Side-chain replacements in a minibinder against bacterial dihydrofolate reductase

The binder covers a largely helical face of bacterial dihydrofolate reductase, along with neighbouring strands and loops. This surface mixes acidic and basic side chains with a few hydrophobic ones. All structures and binding effects here are computational calls on a modelled interface, and none is a measurement.

Target sequence: MPPPADLEPALALIVAVAENGVIGADNRMPWRLSTDLKRFKAVTWGKPVIMGRKTFQSIGQALPGRTNIIITRDKNFTADNVIVVDSIDQAISEAETAARQTNVSEIIVAGGAEIYRQTIDLADRLYMTTVHATPVGDALFPAIIESEWKTILTDRLRSSDRDSAATTYRVLDRLDGDE

Starting binder, 94 residues: MSENLTFEEAIERRNAAFVEAFEAAFARYEAKLREALTEEEMEELRRVGQKHAASLLPFFKQLRKRPEMTPEQIRSLALRVAASLEAGERGEDY

Predicted structure:
Amino acid sequence: MPPPADLEPALALIVAVAENGVIGADNRMPWRLSTDLKRFKAVTWGKPVIMGRKTFQSIGQALPGRTNIIITRDKNFTADNVIVVDSIDQAISEAETAARQTNVSEIIVAGGAEIYRQTIDLADRLYMTTVHATPVGDALFPAIIESEWKTILTDRLRSSDRDSAATTYRVLDRLDGDE
Amino acid sequence: MSENLTFEEAIERRNAAFVEAFEAAFARYEAKLREALTEEEMEELRRVGQKHAASLLPFFKQLRKRPEMTPEQIRSLALRVAASLEAGERGEDY
Repeated sequence: MPPPADLEPALALIVAVAENGVIGADNRMPWRLSTDLKRFKAVTWGKPVIMGRKTFQSIGQALPGRTNIIITRDKNFTADNVIVVDSIDQAISEAETAARQTNVSEIIVAGGAEIYRQTIDLADRLYMTTVHATPVGDALFPAIIESEWKTILTDRLRSSDRDSAATTYRVLDRLDGDE
Repeated sequence: MSENLTFEEAIERRNAAFVEAFEAAFARYEAKLREALTEEEMEELRRVGQKHAASLLPFFKQLRKRPEMTPEQIRSLALRVAASLEAGERGEDY
């Protein structure tokens, strides 16, 4: 049974991105942000989360309390407590199914770069942490057109002694023509 | 019983349901799309949507939610989404 179109959950991206667009280097995040990790958990808890194999392996295990959907074409890939799919299309299909089964109104894309690139133009919301640094890195978040987005929350965070840099957290909703 | 589908059969049925929904949405918005796209671009969008139906349904959600989009904006979005999905097919493993 196809899901009714008017019951589709929102598609959101969650990302920590440097001022120069870098989100990773050599399959790693180039920063440590303890406050951002707590926010990541709070935002994603109970929601389906889509990520690539490389992002999953960087995390190391399935995220507790969330339906984990991992995209890979590696037929030998396995992991406990995840759903494995081989395309963005199947990932969105699985995430919509999980959201409906659990009465959740949002599905989350948590990276990496290729998956952000494929989903950014479809996204309804961005949960964006800007890291105030310009590290060297080869993984980039796609550019956004700021005039297409409305910032509905901004929170500047000072560095802690465990954080690599100060951050600015924003929640952005894609502008709706009727609003 | 129909509930004893193989894994492959269950996936095929879900994929077909998404393709059916895509075709219905494509037909519903055909006139608006033809104002924005050439015949070749229309055929490309349809081909991509038949292959990536679950991903293309959010494109129609954007058309519904943003009725003020100009033909140029609709074309830009349609071509970017189609190109991104096709590039992902040719890209390396995630």

At the start, binder helix 1 lies against target Q90, S93 and E94. Helix 3 runs from target D89 past L122 to D124, helix 4 passes D121, and the tail reaches R53 and R73. Each trial is compared with the parent, meaning the best design so far. Replacements are always in the binder.

The first trial is I11→R/H52→F, and it is predicted to bind more tightly than the parent. In helix 1, I11 only grazes target Q90, whereas arginine hydrogen-bonds to it and forms a salt bridge with D86. In the loop before helix 3, F52 rests against target D89, which histidine hardly reaches. Either closer fit could be responsible, and both replacements carry forward.

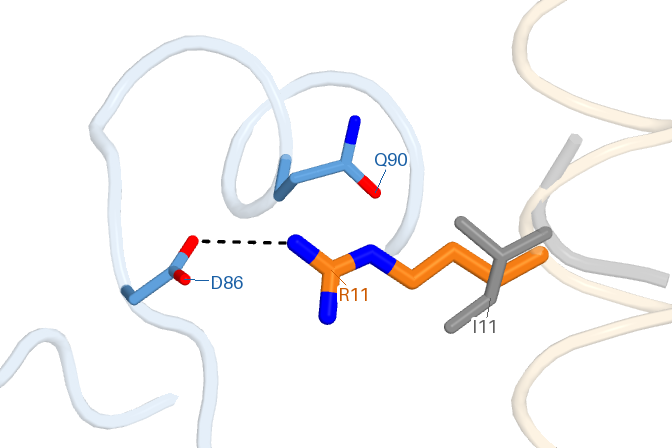
I11→R beside target D86 and Q90, with the old side chain gray, the new one orange and target residues blue. Each close-up shows one of several predicted models, with close polar atoms joined by dashes; some don't hold up in repeat predictions, and the text doesn't count them.

The F52→H/S84→A variant is modelled as about as good a binder as the parent. Histidine now lies against target D89 much as phenylalanine does, and position 84 in helix 4 only skims target R117 and Q118 with either side chain. Binder R11 loses its salt bridge to D86 at no evident cost. The parent stays.

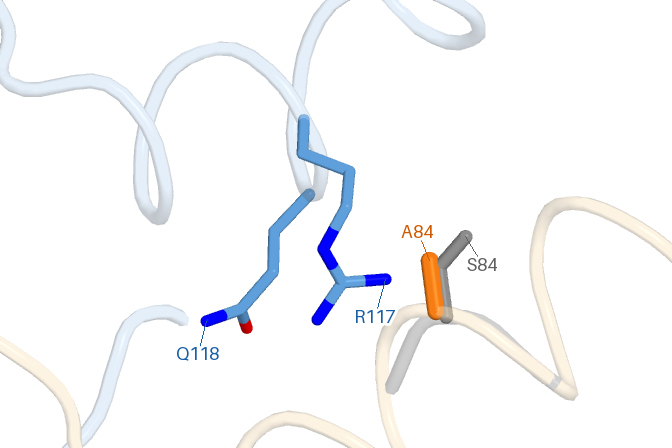
S84→A with target R117 and Q118.

The predicted outcome for A17→D/E92→M is a loss. In the parent, A17 in helix 1 brushes target M1 and P2, while E92 in the tail hydrogen-bonds to target R73 through its backbone. The variant cannot be placed reliably. Methionine could in principle make the same backbone bond, so the old contacts leave the cause unclear.

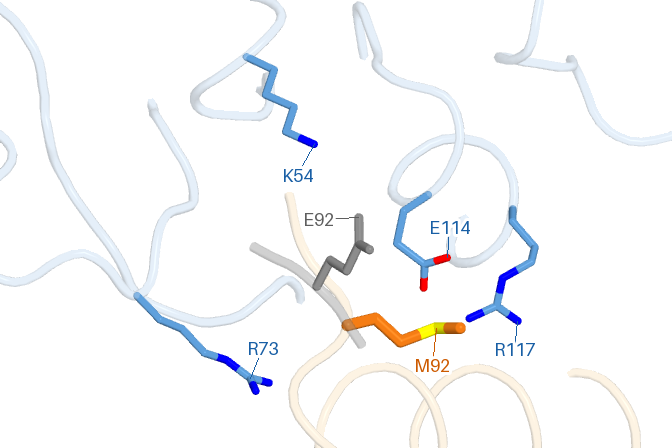
E92→M with target K54, R73, E114 and R117.

Versus the parent, F52→L/Y94→L is expected to be much the weaker binder, and its placement is uncertain. The terminal Y94 normally nestles against target I71, R73, E114 and I115, hydrogen-bonds to Q118, and pairs its backbone with R53 and K54. Leucine has neither the ring nor the hydroxyl, a plausible cause, though F52 gives up its ring beside target D89 at the same time.

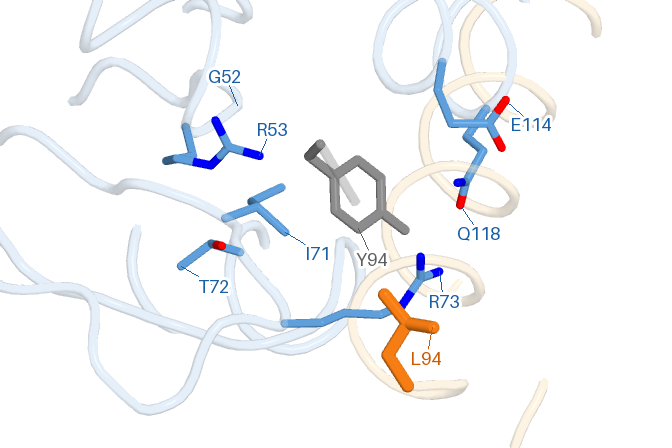
Y94→L laid onto the parent's pose, with target R53, I71, R73, E114 and Q118.

The R11→P/F52→H variant probably binds less strongly, going by the prediction, and has no dependable bound arrangement. Proline cannot reproduce arginine's bonds to target D86 and Q90, and it tends to disrupt helices. Since F52→H is tolerated in the second trial, proline in helix 1 is the likelier culprit.

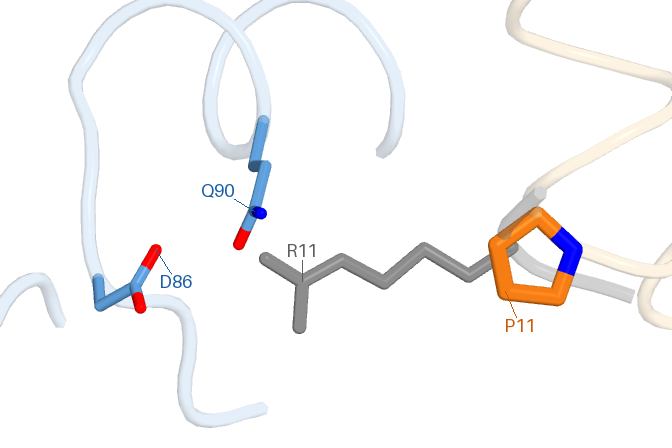
R11→P with target D86 and Q90.

As for R80→M, it is predicted to bind far more loosely. R80 in helix 4 leans on target D121 and forms a salt bridge with it, while the methionine variant finds no convincing position on the target. This lone replacement keeps a long side chain but removes the charge, which suggests that the pairing with D121 matters.

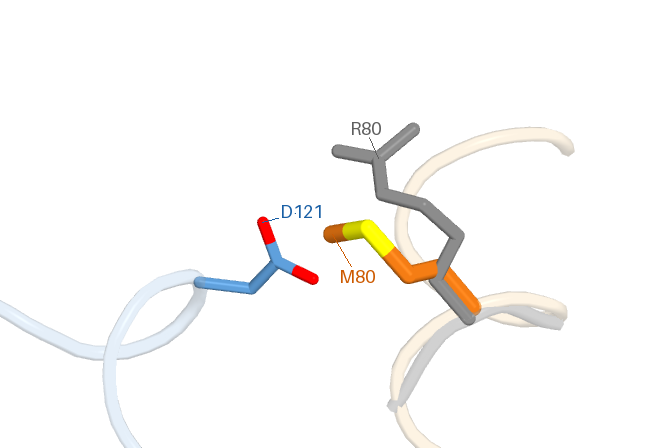
R80→M laid onto the parent's pose, with target D121.

The R11→K/D93→A variant is modelled as a worse binder than the parent. Lysine still touches target Q90 but lacks arginine's hydrogen bond there and its salt bridge to D86. In the tail, D93 pairs with target R53 and hydrogen-bonds to T72 and the R73 backbone, whereas alanine merely grazes E114. Binder E92 and Y94 also lose backbone bonds, so a loosened tail may contribute, though the replacements cannot be separated.

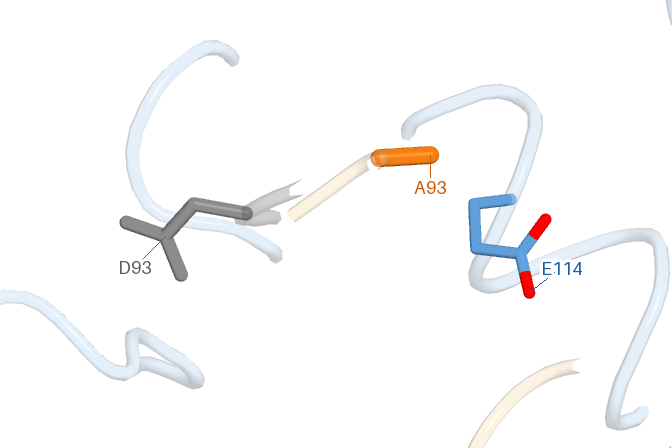
D93→A near target E114, with the old binder laid onto the new pose.

The computed outcome for P58→L is a large gain. Proline in helix 3 contacts target L122, and leucine spans both L122 and I92. It probably covers this hydrophobic patch better, and removing proline may also steady the helix. Binder Q62 gains a hydrogen bond to the L122 backbone, while R11 loses its bonds to target D86 and Q90, so those appear dispensable here. L58 joins the parent.

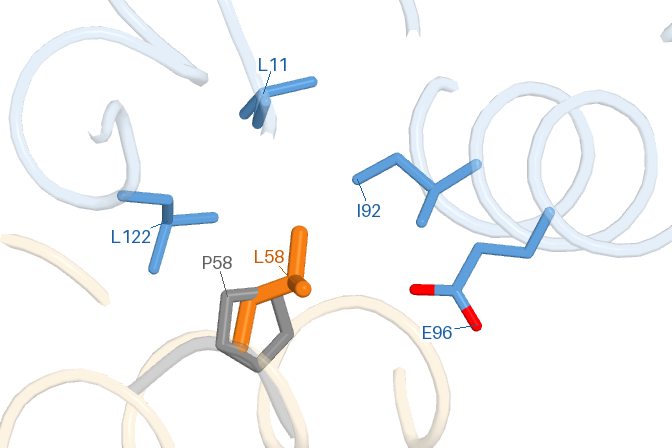
P58→L with target L11, I92, E96 and L122.

Against this parent, N15→E/R80→K is predicted to be by far the weaker binder. N15 in helix 1 hydrogen-bonds to target Q90, which glutamate hardly touches, and the new negative charge may sit poorly on this acidic stretch. K80 keeps the salt bridge to target D121. The contacts therefore point toward position 15, without ruling out a specific need for arginine at 80.

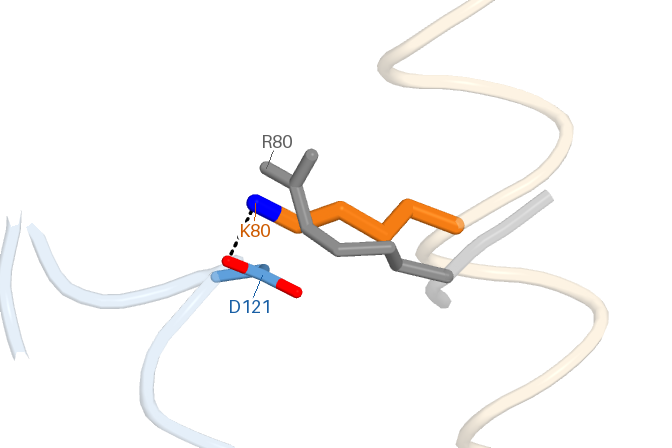
R80→K with target D121.

Tried on the L58 parent, F52→H/S84→A is expected to bind less strongly. The binder sits differently: H52 has no lasting contact with the target, and A84 lies against target N103, having left R117 and Q118. The same pair is neutral on the earlier parent, so its effect seems to depend on the rest of the design.

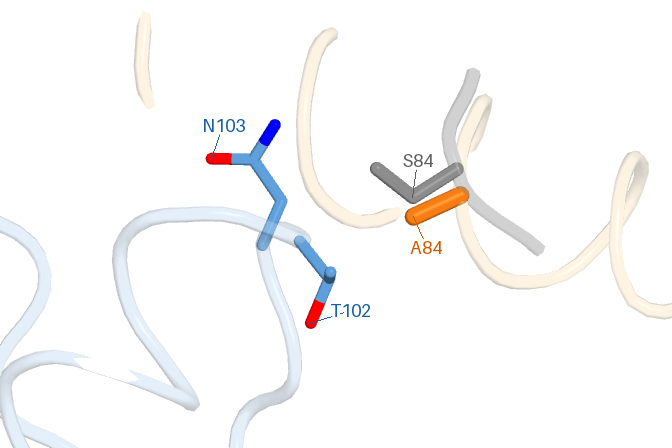
S84→A near target T102 and N103, with the old binder laid onto the new pose.

With L58→M/R64→G, the binder is predicted to hold the target more loosely. Methionine retains target I92 and L122 and also reaches L7 and L11. R64 only brushes target A5 and E8, and glycine makes no consistent contact. The contacts do not explain the decline well. Glycine may destabilise helix 3, or flexible methionine may fit less snugly.

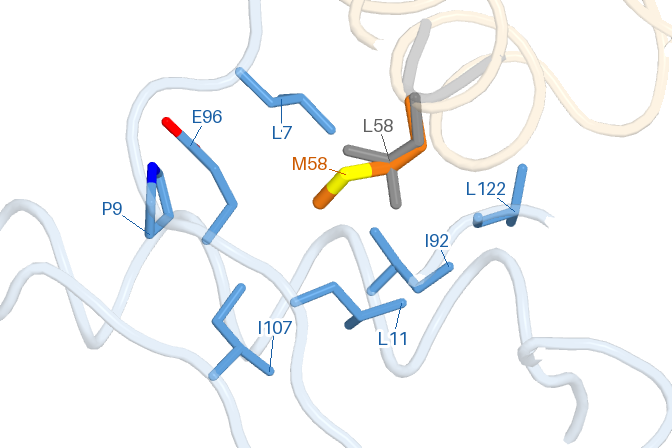
L58→M with target L7, L11, I92 and L122.

The K51→L/A53→L variant comes out in the model as a much worse binder, with no trustworthy placement. In the parent, K51 at the end of helix 2 skims target D89, and A53 at the start of helix 3 hydrogen-bonds to it through the backbone. The leucines might crowd this tight approach, and a positive charge near the aspartate disappears too.

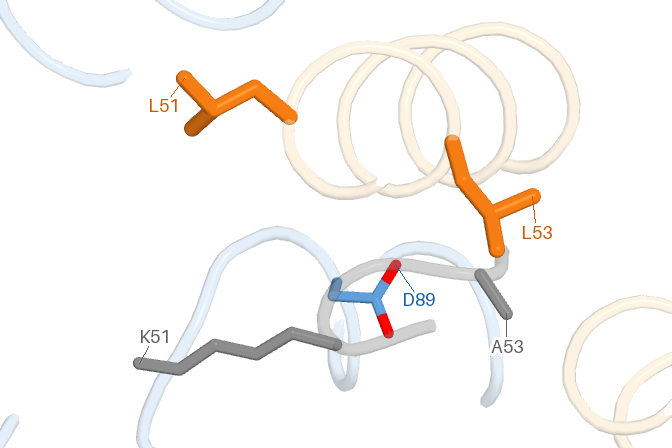
K51→L/A53→L laid onto the parent's pose, with target D89.

The predicted outcome for L58→Y/G91→K is a wash. Tyrosine keeps target I92 and L122, extends to E8, P9 and L11, and hydrogen-bonds to the P9 backbone. In the tail, K91 preserves glycine's backbone bond to target R73 and touches E114. Binder Q62 and E92 lose hydrogen bonds, perhaps offsetting the additions. The patch seems to have room for a ring, but the parent stays.

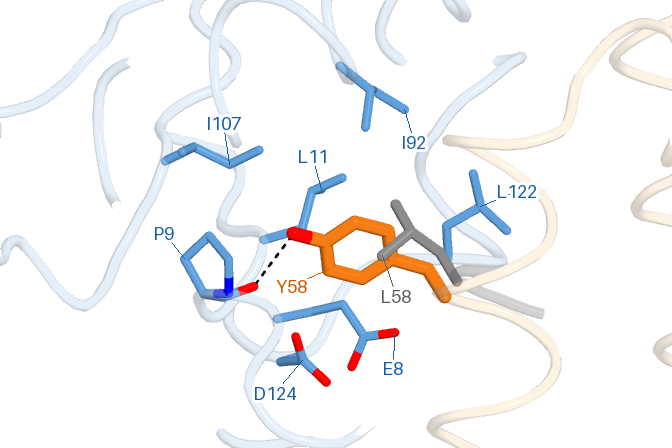
L58→Y with target E8, P9, L11, I92 and L122.

Versus the parent, F18→K/S84→A is predicted to be the stronger binder. In helix 1, F18 rests on target S93, whereas lysine forms a salt bridge with E96, despite the like charge of R100 nearby. A84 remains at the fringe of the interface. The new charge pair is the likelier explanation, although it is never tested alone. Both replacements carry forward.

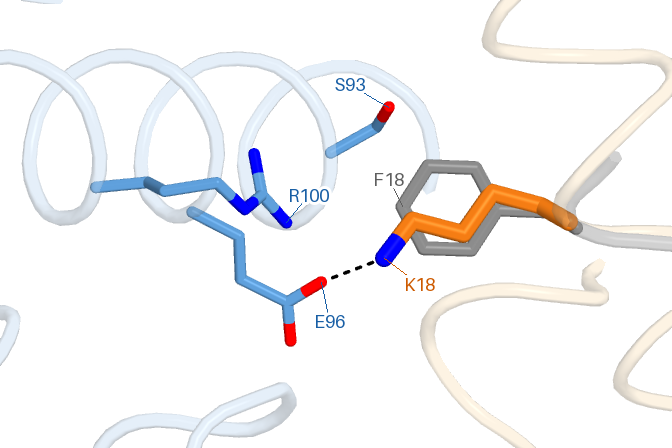
F18→K with target S93, E96 and R100.

The A53→P/Q62→R variant is expected to bind about as strongly as the parent. Proline has no amide hydrogen and loses alanine's backbone bond to target D89. Further along helix 3, arginine trades glutamine's hydrogen bonds to target L122 and D124 for a salt bridge with D124, but also approaches the positive R174. These effects may cancel, and neither replacement is kept.

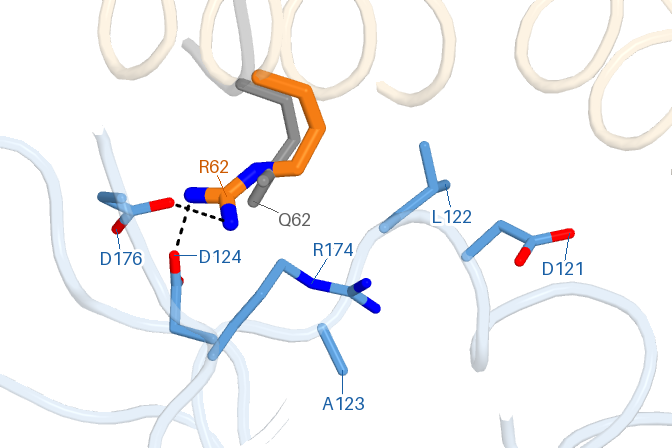
Q62→R with target L122, D124 and R174.

As for E35→A/S55→A, it is modelled to bind much like the parent. Position 35 in helix 1 stays clear of the target either way. At the start of helix 3, A55 loses serine's side-chain hydrogen bond to target D89 but retains the backbone bond, which suggests that the hydroxyl adds little. The parent is unchanged.

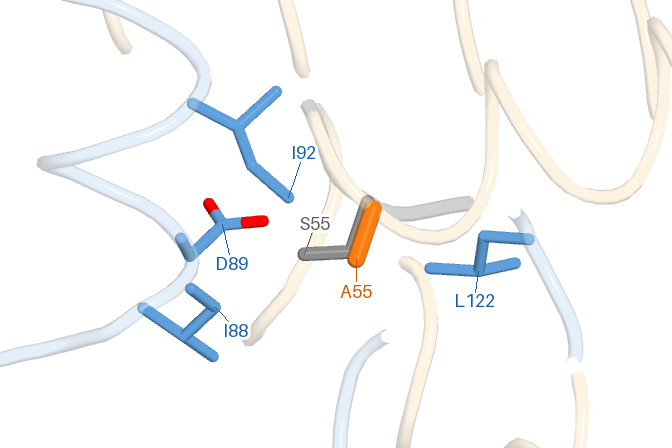
S55→A with target I88, D89, I92 and L122.

The best design overall carries I11→R/F18→K/H52→F/P58→L/S84→A. It is predicted to bind far better than the starting binder, with a confidently modelled interface.

Final binder: MSENLTFEEARERRNAAKVEAFEAAFARYEAKLREALTEEEMEELRRVGQKFAASLLLFFKQLRKRPEMTPEQIRSLALRVAAALEAGERGEDY

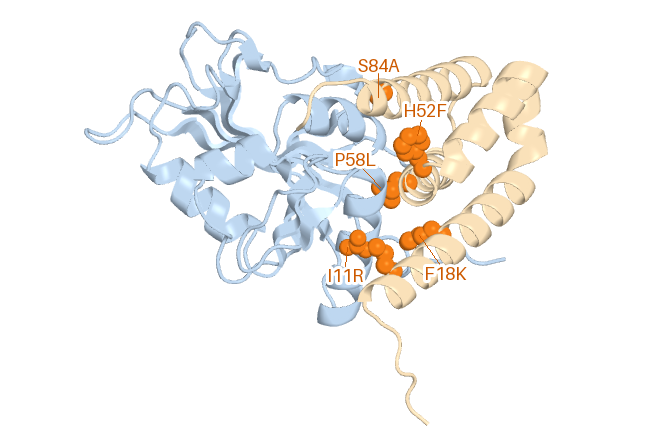
The whole final complex, with the target pale blue, the binder pale orange and side chains that differ from the start as orange spheres.

The predictions most clearly favor leucine over proline at binder position 58, covering target I92 and L122, and arginine over methionine at 80, opposite target D121. These are the preferences isolated by single replacements. Larger side chains at 58 reach more of the target without improving the variants that carry them.

The remaining preferences are inferred from paired replacements. Along the target's acidic helix, the predictions favor positive side chains at binder positions 11 and 18, which finally pair with target E94 and E96, and a neutral hydrogen-bonding N15 facing Q90. Around target D89, they favor F52 and a close approach by the backbone of binder residues 53 to 55. In the tail, they favor an acidic D93 beside target R53 and an aromatic Y94 against I71 and I115, with its hydroxyl available to Q118.

The replacements to be wary of are proline or glycine in the middle of a helix, new acidic residues at binder positions 15 or 17, leucines at 51 and 53 together, and anything that strips the polar groups from R80, D93 or Y94.